The binder covered a mostly helical surface of a DUF1018 domain-containing protein from Epsilonproteobacteria, where lysines lay among hydrophobic side chains. It was a 120-residue nanobody, numbered here sequentially rather than by an antibody scheme.

Target sequence: MKKNNQALDKYSILIKQILALYYSGCYINNKELQKLAKNIGIETDLTDRETMFKKILTVAIKEQKEVKFFKEISKLLKQRFDEYAKLANDYPNSNQIIKEWMHKLKSTDLLIKQRVAQSLKGRYE

Starting nanobody: EVQLVESGGGLVQPGGSLRLSCTTSTSLSDILLMGWYRQAPGKQRELVASIDILGNPKYADSMKGRFTISRDNARNTVFLEMNNLTTEDTAVYYCNAFLWGPDGDIAAYWGQGTQVTVSS

Predicted complex (target, then binder):
């Protein structure tokens, strides 16, 4: 029971940042999480967002699919960044909150890539 | 496909300095991890330094304090500043980059290498 929780501990900051996207207007909802999991071959039930995310990541780590999972999240964040960039261009005089959302998407994606790179150092050093 | 071009190698006296450059054909924001490796004649390729997307460096123990890795996102370039060089630093230096690969894998790309020769 505890060895899977210890594996999640190395992603604790990233988990918090991804889950906090909800408050920035660019959250990942439960159906989107389920689709991301299905894209990498993980089936899950719809439950609260935090429970779903941690369960999916736990399975992904066990099946050595966490890189695939974070790649799918990174792709979704880029899609939303592009959507918000278009919206910000459509409303240039009142788009400060949208630009803040875009910043949070970019910083979250950078953190994803940094955490994945840390796993590479362990495999390619 | 990503191309990496190293430059800045050459001949230098012991105690001297060189700065290597690695320019990529893609934005550094798309690269998960970049690094410098070296291979001396008859030896295995070894890590010199790496730098992640946030700019956090890592160095092989024998290079600490002498070498500095850095990145310039605007120029799509990673640098290796090498100081207090000795003949034991003579090698071909390779730039490398890791990106998202197909099917959720990681893809590794390598430059052709640049020769560093420290002669006394």
């Amino acid at each position: 029971m505890k060895k899977n929780n210890q594996a999640l501990d190395k992603y604790s900051i990233l988990i918090k940042q991804i889950l906090a996207l909800y408050y920035s207007g660019c959250y990942i909802n439960n159906k989107e999480l389920q689709k991301l999991a299905k894209n990498i071959g993980i089936e899950t039930d719809l439950t609260d967002r935090e429970t779903m995310f941690k369960k999916i990541l736990t399975v992904a780590i066990k099946e050595q699919k966490e890189v695939k999972f974070f790649k799918e999240i990174s792709k979704l964040l880029k899609q939303r960044f592009d959507e918000y960039a278009k919206l910000a261009n459509d409303y240039p005089n009142s788009n400060q909150i949208i630009k803040e959302w875009m910043h949070k998407l970019k910083s979250t994606d950078l953190l994803i890539k940094q955490r994945v790179a840390q796993s590479l150092k362990g495999r390619y050093e | 496909e990503v191309q990496l071009v190293e430059s800045g190698g050459g001949l230098v006296q012991p105690g001297g300095s060189l700065r290597l450059s690695c320019t990529t054909s893609t934005s550094l924001s798309d690269i998960l991890l970049m690094g410098w490796y070296r291979q001396a004649p008859g030896k295995q390729r070894e890590l010199v330094a790496s730098i992640d997307i946030l700019g956090n460096p890592k160095y092989a123990d024998s290079m600490k304090g002498r070498f500095t890795i850095s990145r310039d996102n605007a120029r799509n370039t990673v640098f290796l500043e090498m100081n207090n060089l000795t003949t034991e630093d003579t090698a071909v230096y390779y730039c490398n980059a890791f990106l998202w690969g197909p099917d959720g894998d990681i893809a590794a790309y390598w430059g052709q290498g640049t020769q560093v020769t420290v002669s006394s």

All structures and outcomes were computed, not measured, with each modelled complex judged at its binding interface. Each mutant was made from, and compared with, the best design at that point, called the parent.

## Mutant 1: positions 52 and 103

The nanobody's mutations were D to G at position 52 in CDR2 and D to E at position 103 in CDR3. D52 had hydrogen-bonded to target Q114, while D103 had only grazed target K68. With both changes, the complex was predicted to form far less readily, and the starting design remained the parent.

No reliable pose emerged. Glycine cannot make a side-chain hydrogen bond, which makes position 52 the likelier cause, but neither mutation was tested alone.

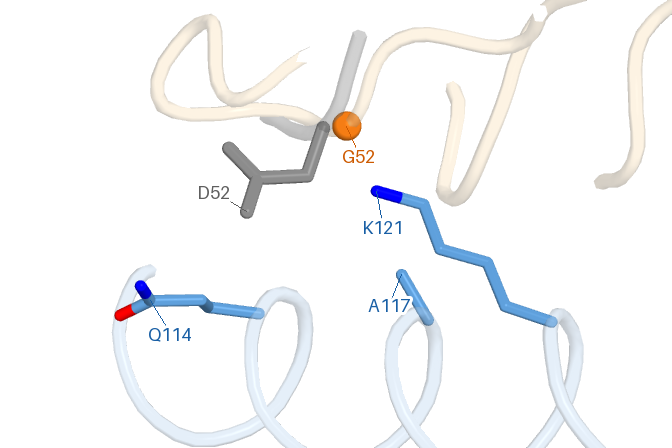
D to G at position 52 near target Q114, A117 and K121, with the old side chain gray, the new one orange and target residues blue. Each close-up shows one of several predicted models, with close polar atoms joined by dashes; the text goes by what most predictions agree on, which may be fewer bonds.

## Mutant 2: position 32

The binder's L32, in CDR1, had rested against target K113. When it came to L to Y at position 32, predicted binding got much worse, and the mutation was dropped.

The model could not place this mutant with confidence. Tyrosine's long ring and hydroxyl may have been too bulky for the space leucine filled.

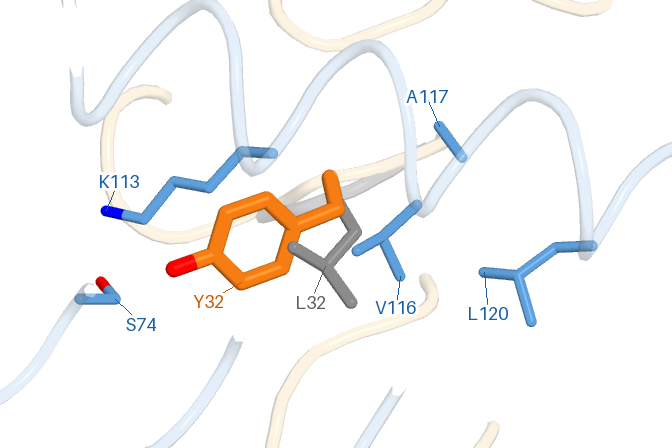
L to Y at position 32, laid onto the parent's pose, with target S74, K113, V116, A117 and L120.

## Mutant 3: position 53

I to V at position 53 shortened a CDR2 side chain that had touched target L110, K113 and Q114. Next to the parent, this mutant was predicted to bind better, and it became the new parent.

V53 still met L110 and K113, and the binder's W100 gained contact with target S74. Valine keeps isoleucine's branched, hydrophobic character with one carbon fewer, which perhaps let the nanobody settle more snugly.

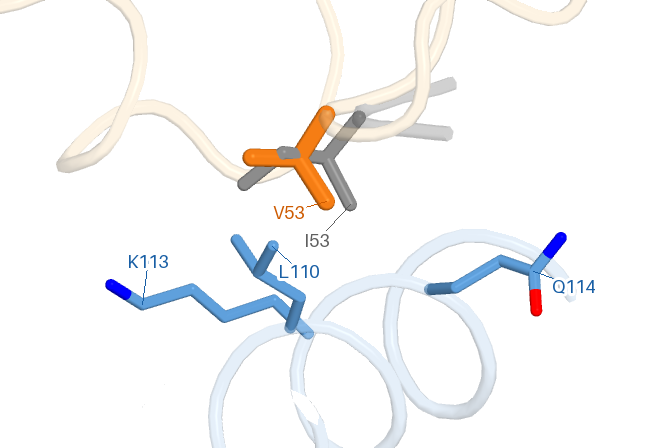
I to V at position 53, with target L110, K113 and Q114.

## Mutant 4: position 100

W to F at position 100 altered a CDR3 residue that had lain among target V67, F70, K71, S74, I112 and V116. The complex was expected to form about as readily as before, so the parent was kept.

F100 retained V67, K71 and V116 and reached K113, but lost the others. Elsewhere, binder K58 formed a salt bridge with target E125. A smaller aromatic ring apparently filled enough of this largely hydrophobic site.

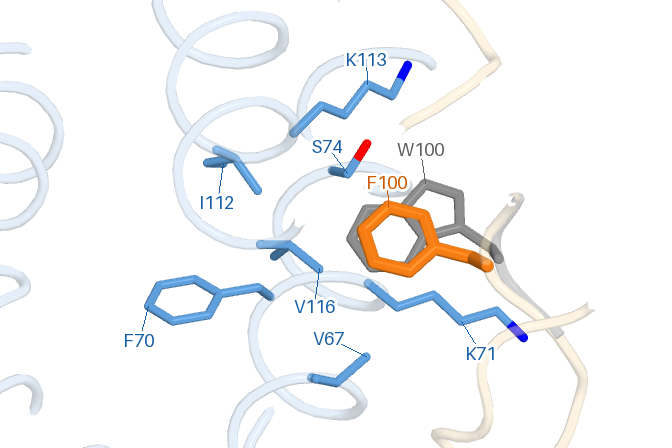
W to F at position 100, with target V67, F70, K71, S74, I112, K113 and V116.

## Mutant 5: positions 29 and 56

This mutant combined S to E at position 29 in CDR1 with N to V at position 56 in CDR2. The backbone of S29 had hydrogen-bonded to target K113, and N56 had brushed target Q114. Predicted binding got better, and both mutations were carried forward.

E29 kept the backbone bond and added a salt bridge to target K106, while V56 stayed peripheral. Binder L32 also reached target V116, and binder K58 paired with target E125. An acid suits this lysine-rich surface, but the gain could not be assigned to either mutation alone.

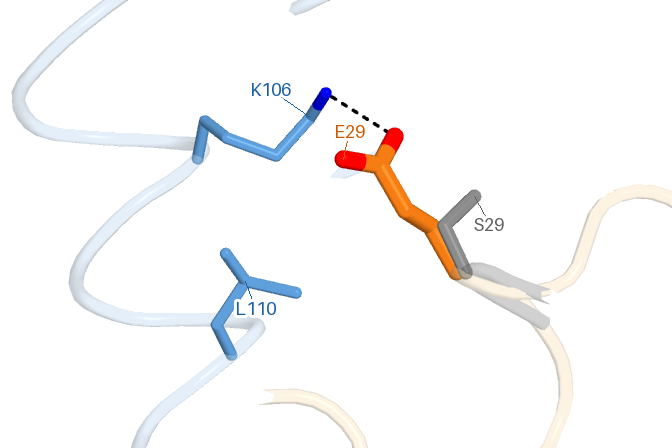
S to E at position 29, with target K106 and L110.

## Mutant 6: position 104

G to Q at position 104 added a side chain where CDR3 had only skimmed target V67, K68 and K71. Compared with the parent, the mutant bound better in the model, and it took the parent's place.

Q104 hydrogen-bonded to target K71 through its backbone. Binder D105 gained a salt bridge with target K68, and binder W100 left target V67 while touching K113 and hydrogen-bonding to S74. Since the new bond used the backbone, replacing flexible glycine probably helped by reshaping or steadying the loop.

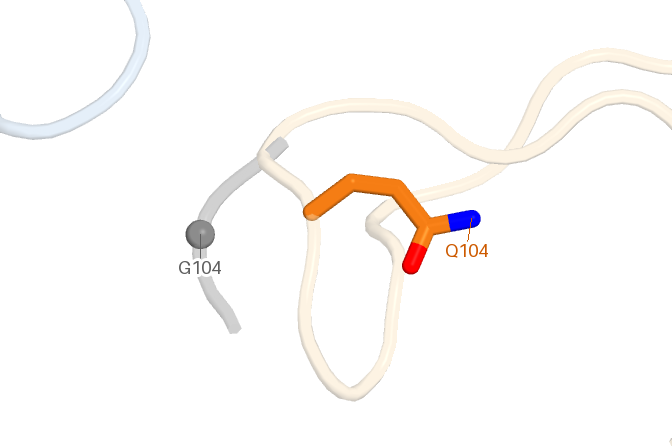
G to Q at position 104, with the old binder laid onto the new pose and no target residue close enough to draw.

## Mutant 7: position 33

The binder's L33, in CDR1, had contacted target A117 and K121. With L to Y at position 33, the complex was predicted to form less readily, and the mutation was discarded.

Y33 touched only A117. Although binder L47 gained contact with target E125, binder F98 lost target L120 and the salt bridge from binder D105 to target K68 disappeared. The larger ring may have nudged neighboring CDR3 out of place.

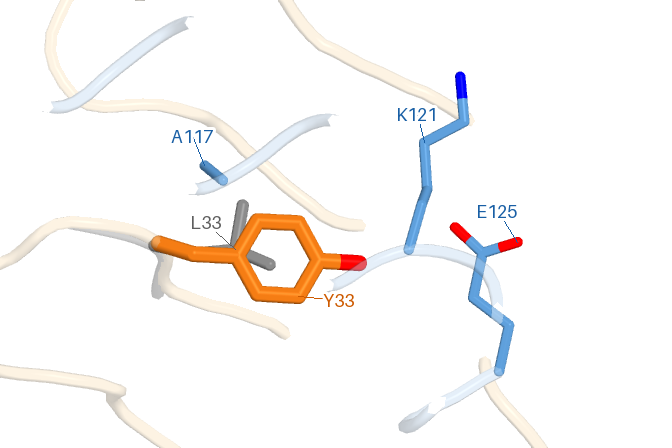
L to Y at position 33, with target A117, K121 and E125.

## Mutant 8: position 30

The binder's D30, in CDR1, had formed a salt bridge with target K113. For D to F at position 30, computed binding got far worse, leaving the parent unchanged.

No dependable pose was found. Phenylalanine removed the negative charge and put a bulky ring beside a lysine, so lost charge pairing and crowding were both plausible causes.

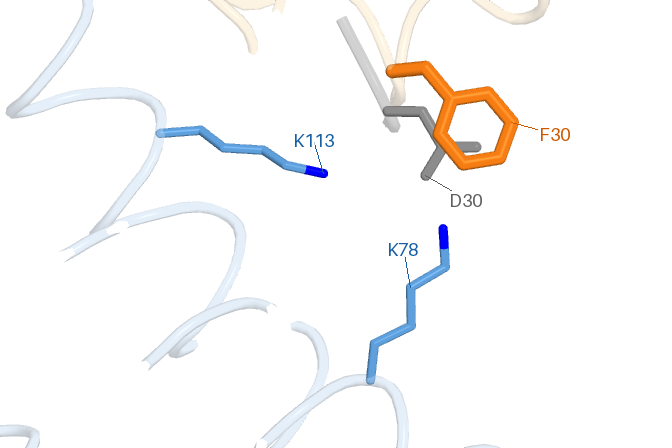
D to F at position 30, with target K78 and K113.

## Mutant 9: position 103

D to Y at position 103 changed a CDR3 residue that had no persistent target contact in the parent. This mutant was predicted to bind about equally well and was not adopted.

Y103 made no lasting contact either. The position probably lay too far from the target for its chemistry to matter much.

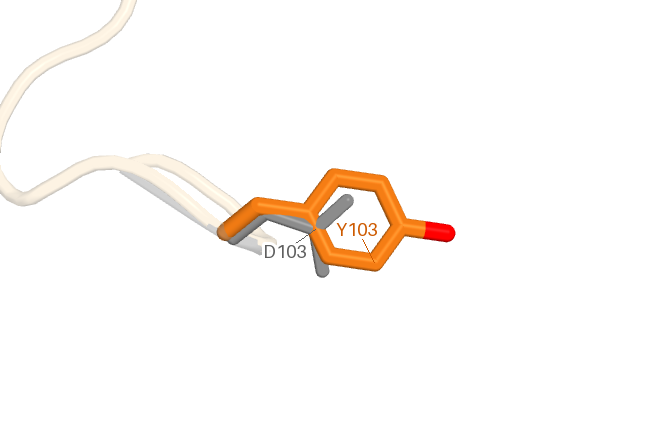
D to Y at position 103, with no target residue close enough to draw.

## Mutant 10: positions 30 and 32

CDR1 received D to E at position 30 and L to V at position 32. D30 had paired with target K113, and L32 had touched target K113 and V116. The complex was expected to form much less readily, and neither mutation was kept.

E30 paired with target K78 instead, while V32 kept leucine's contacts and added target A117. Binder E29, V53 and W100 lost contact with target L110, Q114 and F70, respectively, and binder K58 came near the like-charged target K121. Keeping the charge at position 30 may not have been enough if length also mattered, though valine could have contributed to the loss.

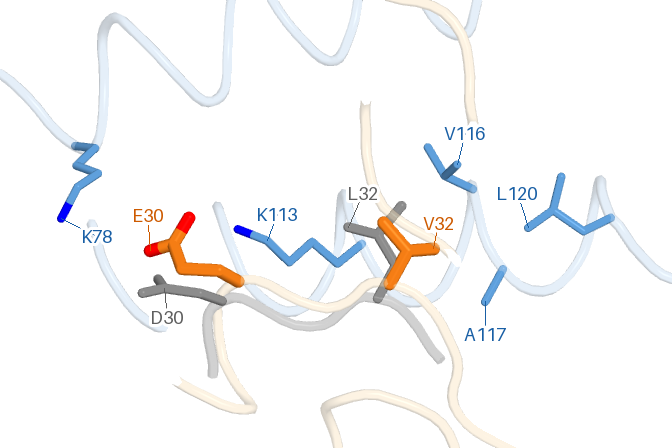
L to V at position 32 and D to E at position 30, with target K78, K113, V116, A117 and L120.

## Mutant 11: position 32

L to F at position 32 placed a ring where the binder's leucine had met target K113 and V116. Predicted binding got worse, so leucine stayed.

F32 held those contacts and added target A117, but binder W100 lost target K113. Together with the tyrosine and valine mutants, this suggested that leucine's shape mattered more than touching extra residues.

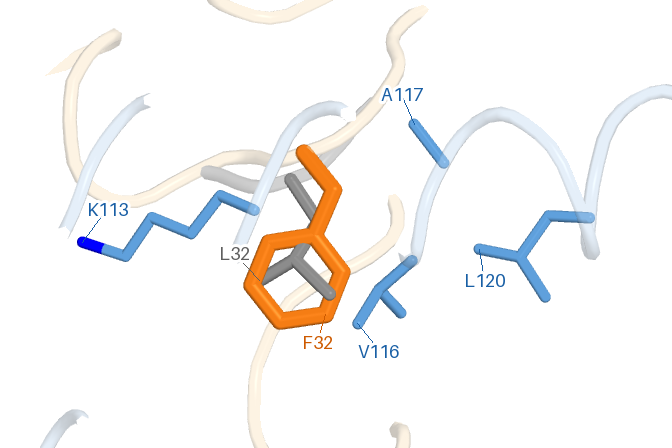
L to F at position 32, with target K113, V116, A117 and L120.

## Mutant 12: positions 50 and 58

The CDR2 mutations were S to R at position 50 and K to D at position 58. S50 had lightly touched target K121, and K58 had only marginal contact with target K121 and E125 in this parent. The mutant was modelled to bind about as well as the parent, which was retained.

R50 lay against target K121 and hydrogen-bonded to the backbone of K121 and Y124, while D58 also touched K121. These contacts did not explain the unchanged outcome, although placing arginine beside lysine may have carried a cost.

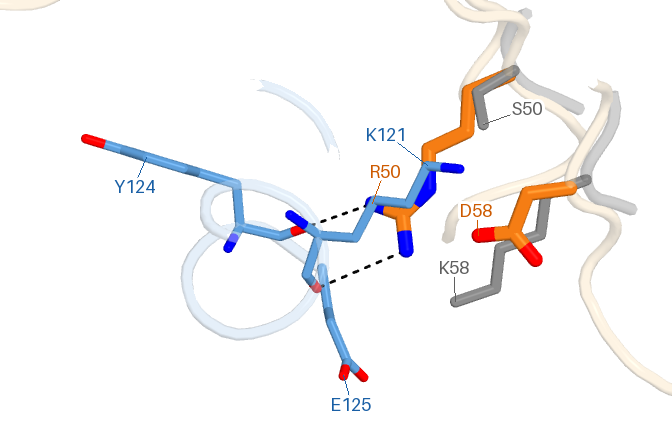
S to R at position 50 and K to D at position 58, with target K121, Y124 and E125.

## Mutant 13: positions 33 and 98

L to Y at position 33 returned, now with F to H at position 98 in CDR3. L33 had contacted target A117 and K121, and F98 had contacted target L120 and Y124. The complex was predicted to form about as readily as the parent's, and the pair was not carried forward.

Y33 touched A117 and took over L120, while H98 kept only Y124. Since Y33 alone had fared worse, the smaller histidine may have made room for it.

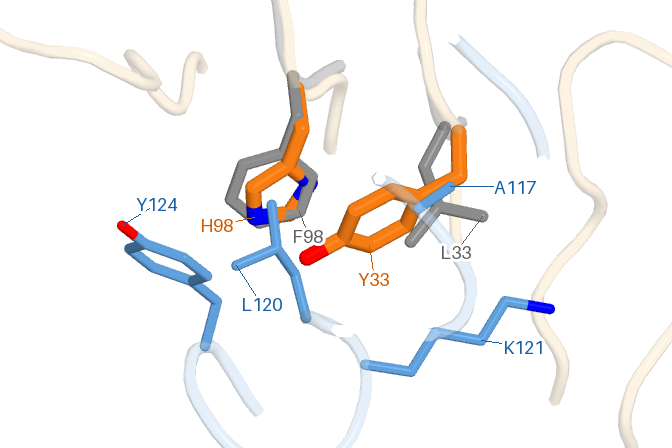
L to Y at position 33 and F to H at position 98, with target A117, L120, K121 and Y124.

## Mutant 14: positions 98 and 101

CDR3 received F to L at position 98 and G to E at position 101. F98 had leaned on target L120 and Y124, and the backbone of G101 had hydrogen-bonded to target K71. Computed binding got worse, and both mutations were dropped.

E101 preserved the backbone bond, but L98 lost L120, this time with no tyrosine at position 33 to cover it. Binder W100 lost target I112 and its hydrogen bond to S74, and binder L32 lost target V116. Either mutation could have unsettled the loop.

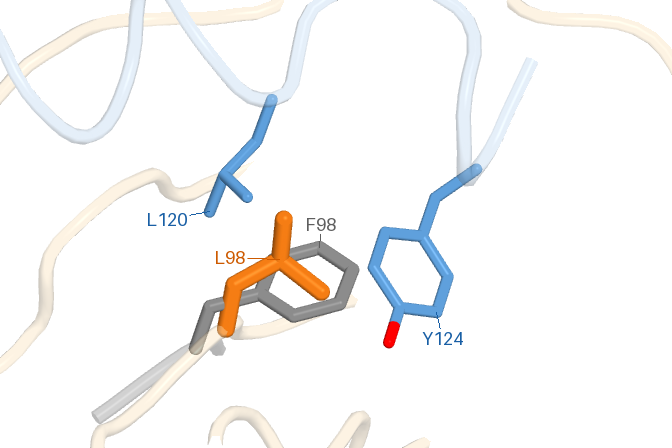
F to L at position 98, with target L120 and Y124.

## Mutant 15: position 54

L to A at position 54 trimmed a CDR2 side chain that had covered target L110 and Q114. Next to the parent, this mutant was predicted to bind worse, and it was set aside.

A54 reached only Q114, and binder E29 also lost L110. Binder D52 exchanged its hydrogen bond to Q114 for a salt bridge with target K121. Alanine was probably too short to shield the hydrophobic L110.

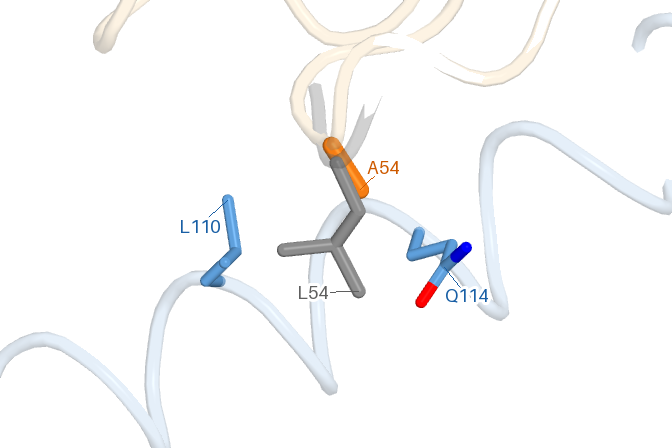
L to A at position 54, with target L110 and Q114.

## The final design

The best design was mutant 6, carrying S to E at position 29, I to V at position 53, N to V at position 56 and G to Q at position 104. It was predicted to bind far better than the starting nanobody, with a confidently modelled interface.

Final sequence: EVQLVESGGGLVQPGGSLRLSCTTSTSLEDILLMGWYRQAPGKQRELVASIDVLGVPKYADSMKGRFTISRDNARNTVFLEMNNLTTEDTAVYYCNAFLWGPDQDIAAYWGQGTQVTVSS

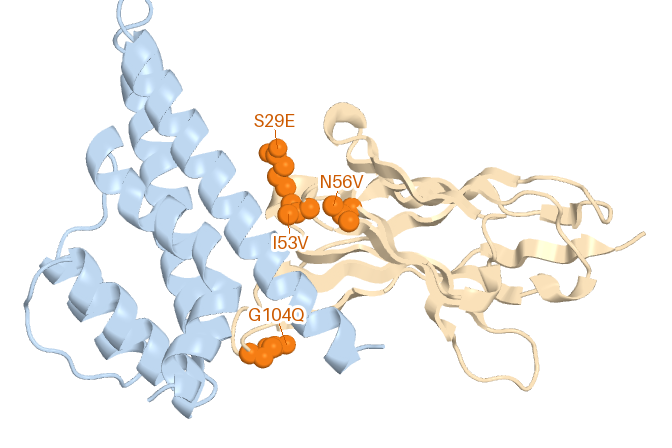
The whole final complex, with the target pale blue, the binder pale orange and the side chains that differ from the start as orange spheres.

The predictions favored acidic binder residues facing the target's lysines: E29 at K106, D30 at K113 and D105 at K68. They also favored well-fitted aliphatic side chains along the helical surface, with binder L32 on target K113 and V116, L33 on A117 and K121, and V53 and L54 around L110 and Q114. Binder D52 supplied a hydrogen bond to that same glutamine.

In CDR3, the models favored an aromatic residue at position 100, either tryptophan or phenylalanine, near target K71 and V116. Binder F98 covered target L120 and Y124, I106 covered V67 and L120, and the backbones of G101 and Q104 bonded to K71. Position 103 tolerated tyrosine without benefit.

The changes to avoid, according to these predictions, were aromatic rings at binder positions 30 and 32, tyrosine at 33 without room made at 98, and alanine at 54. Glycine at 52, glutamate at 30 or 101, valine at 32 and leucine at 98 were suspect too, though each was tested only alongside another mutation.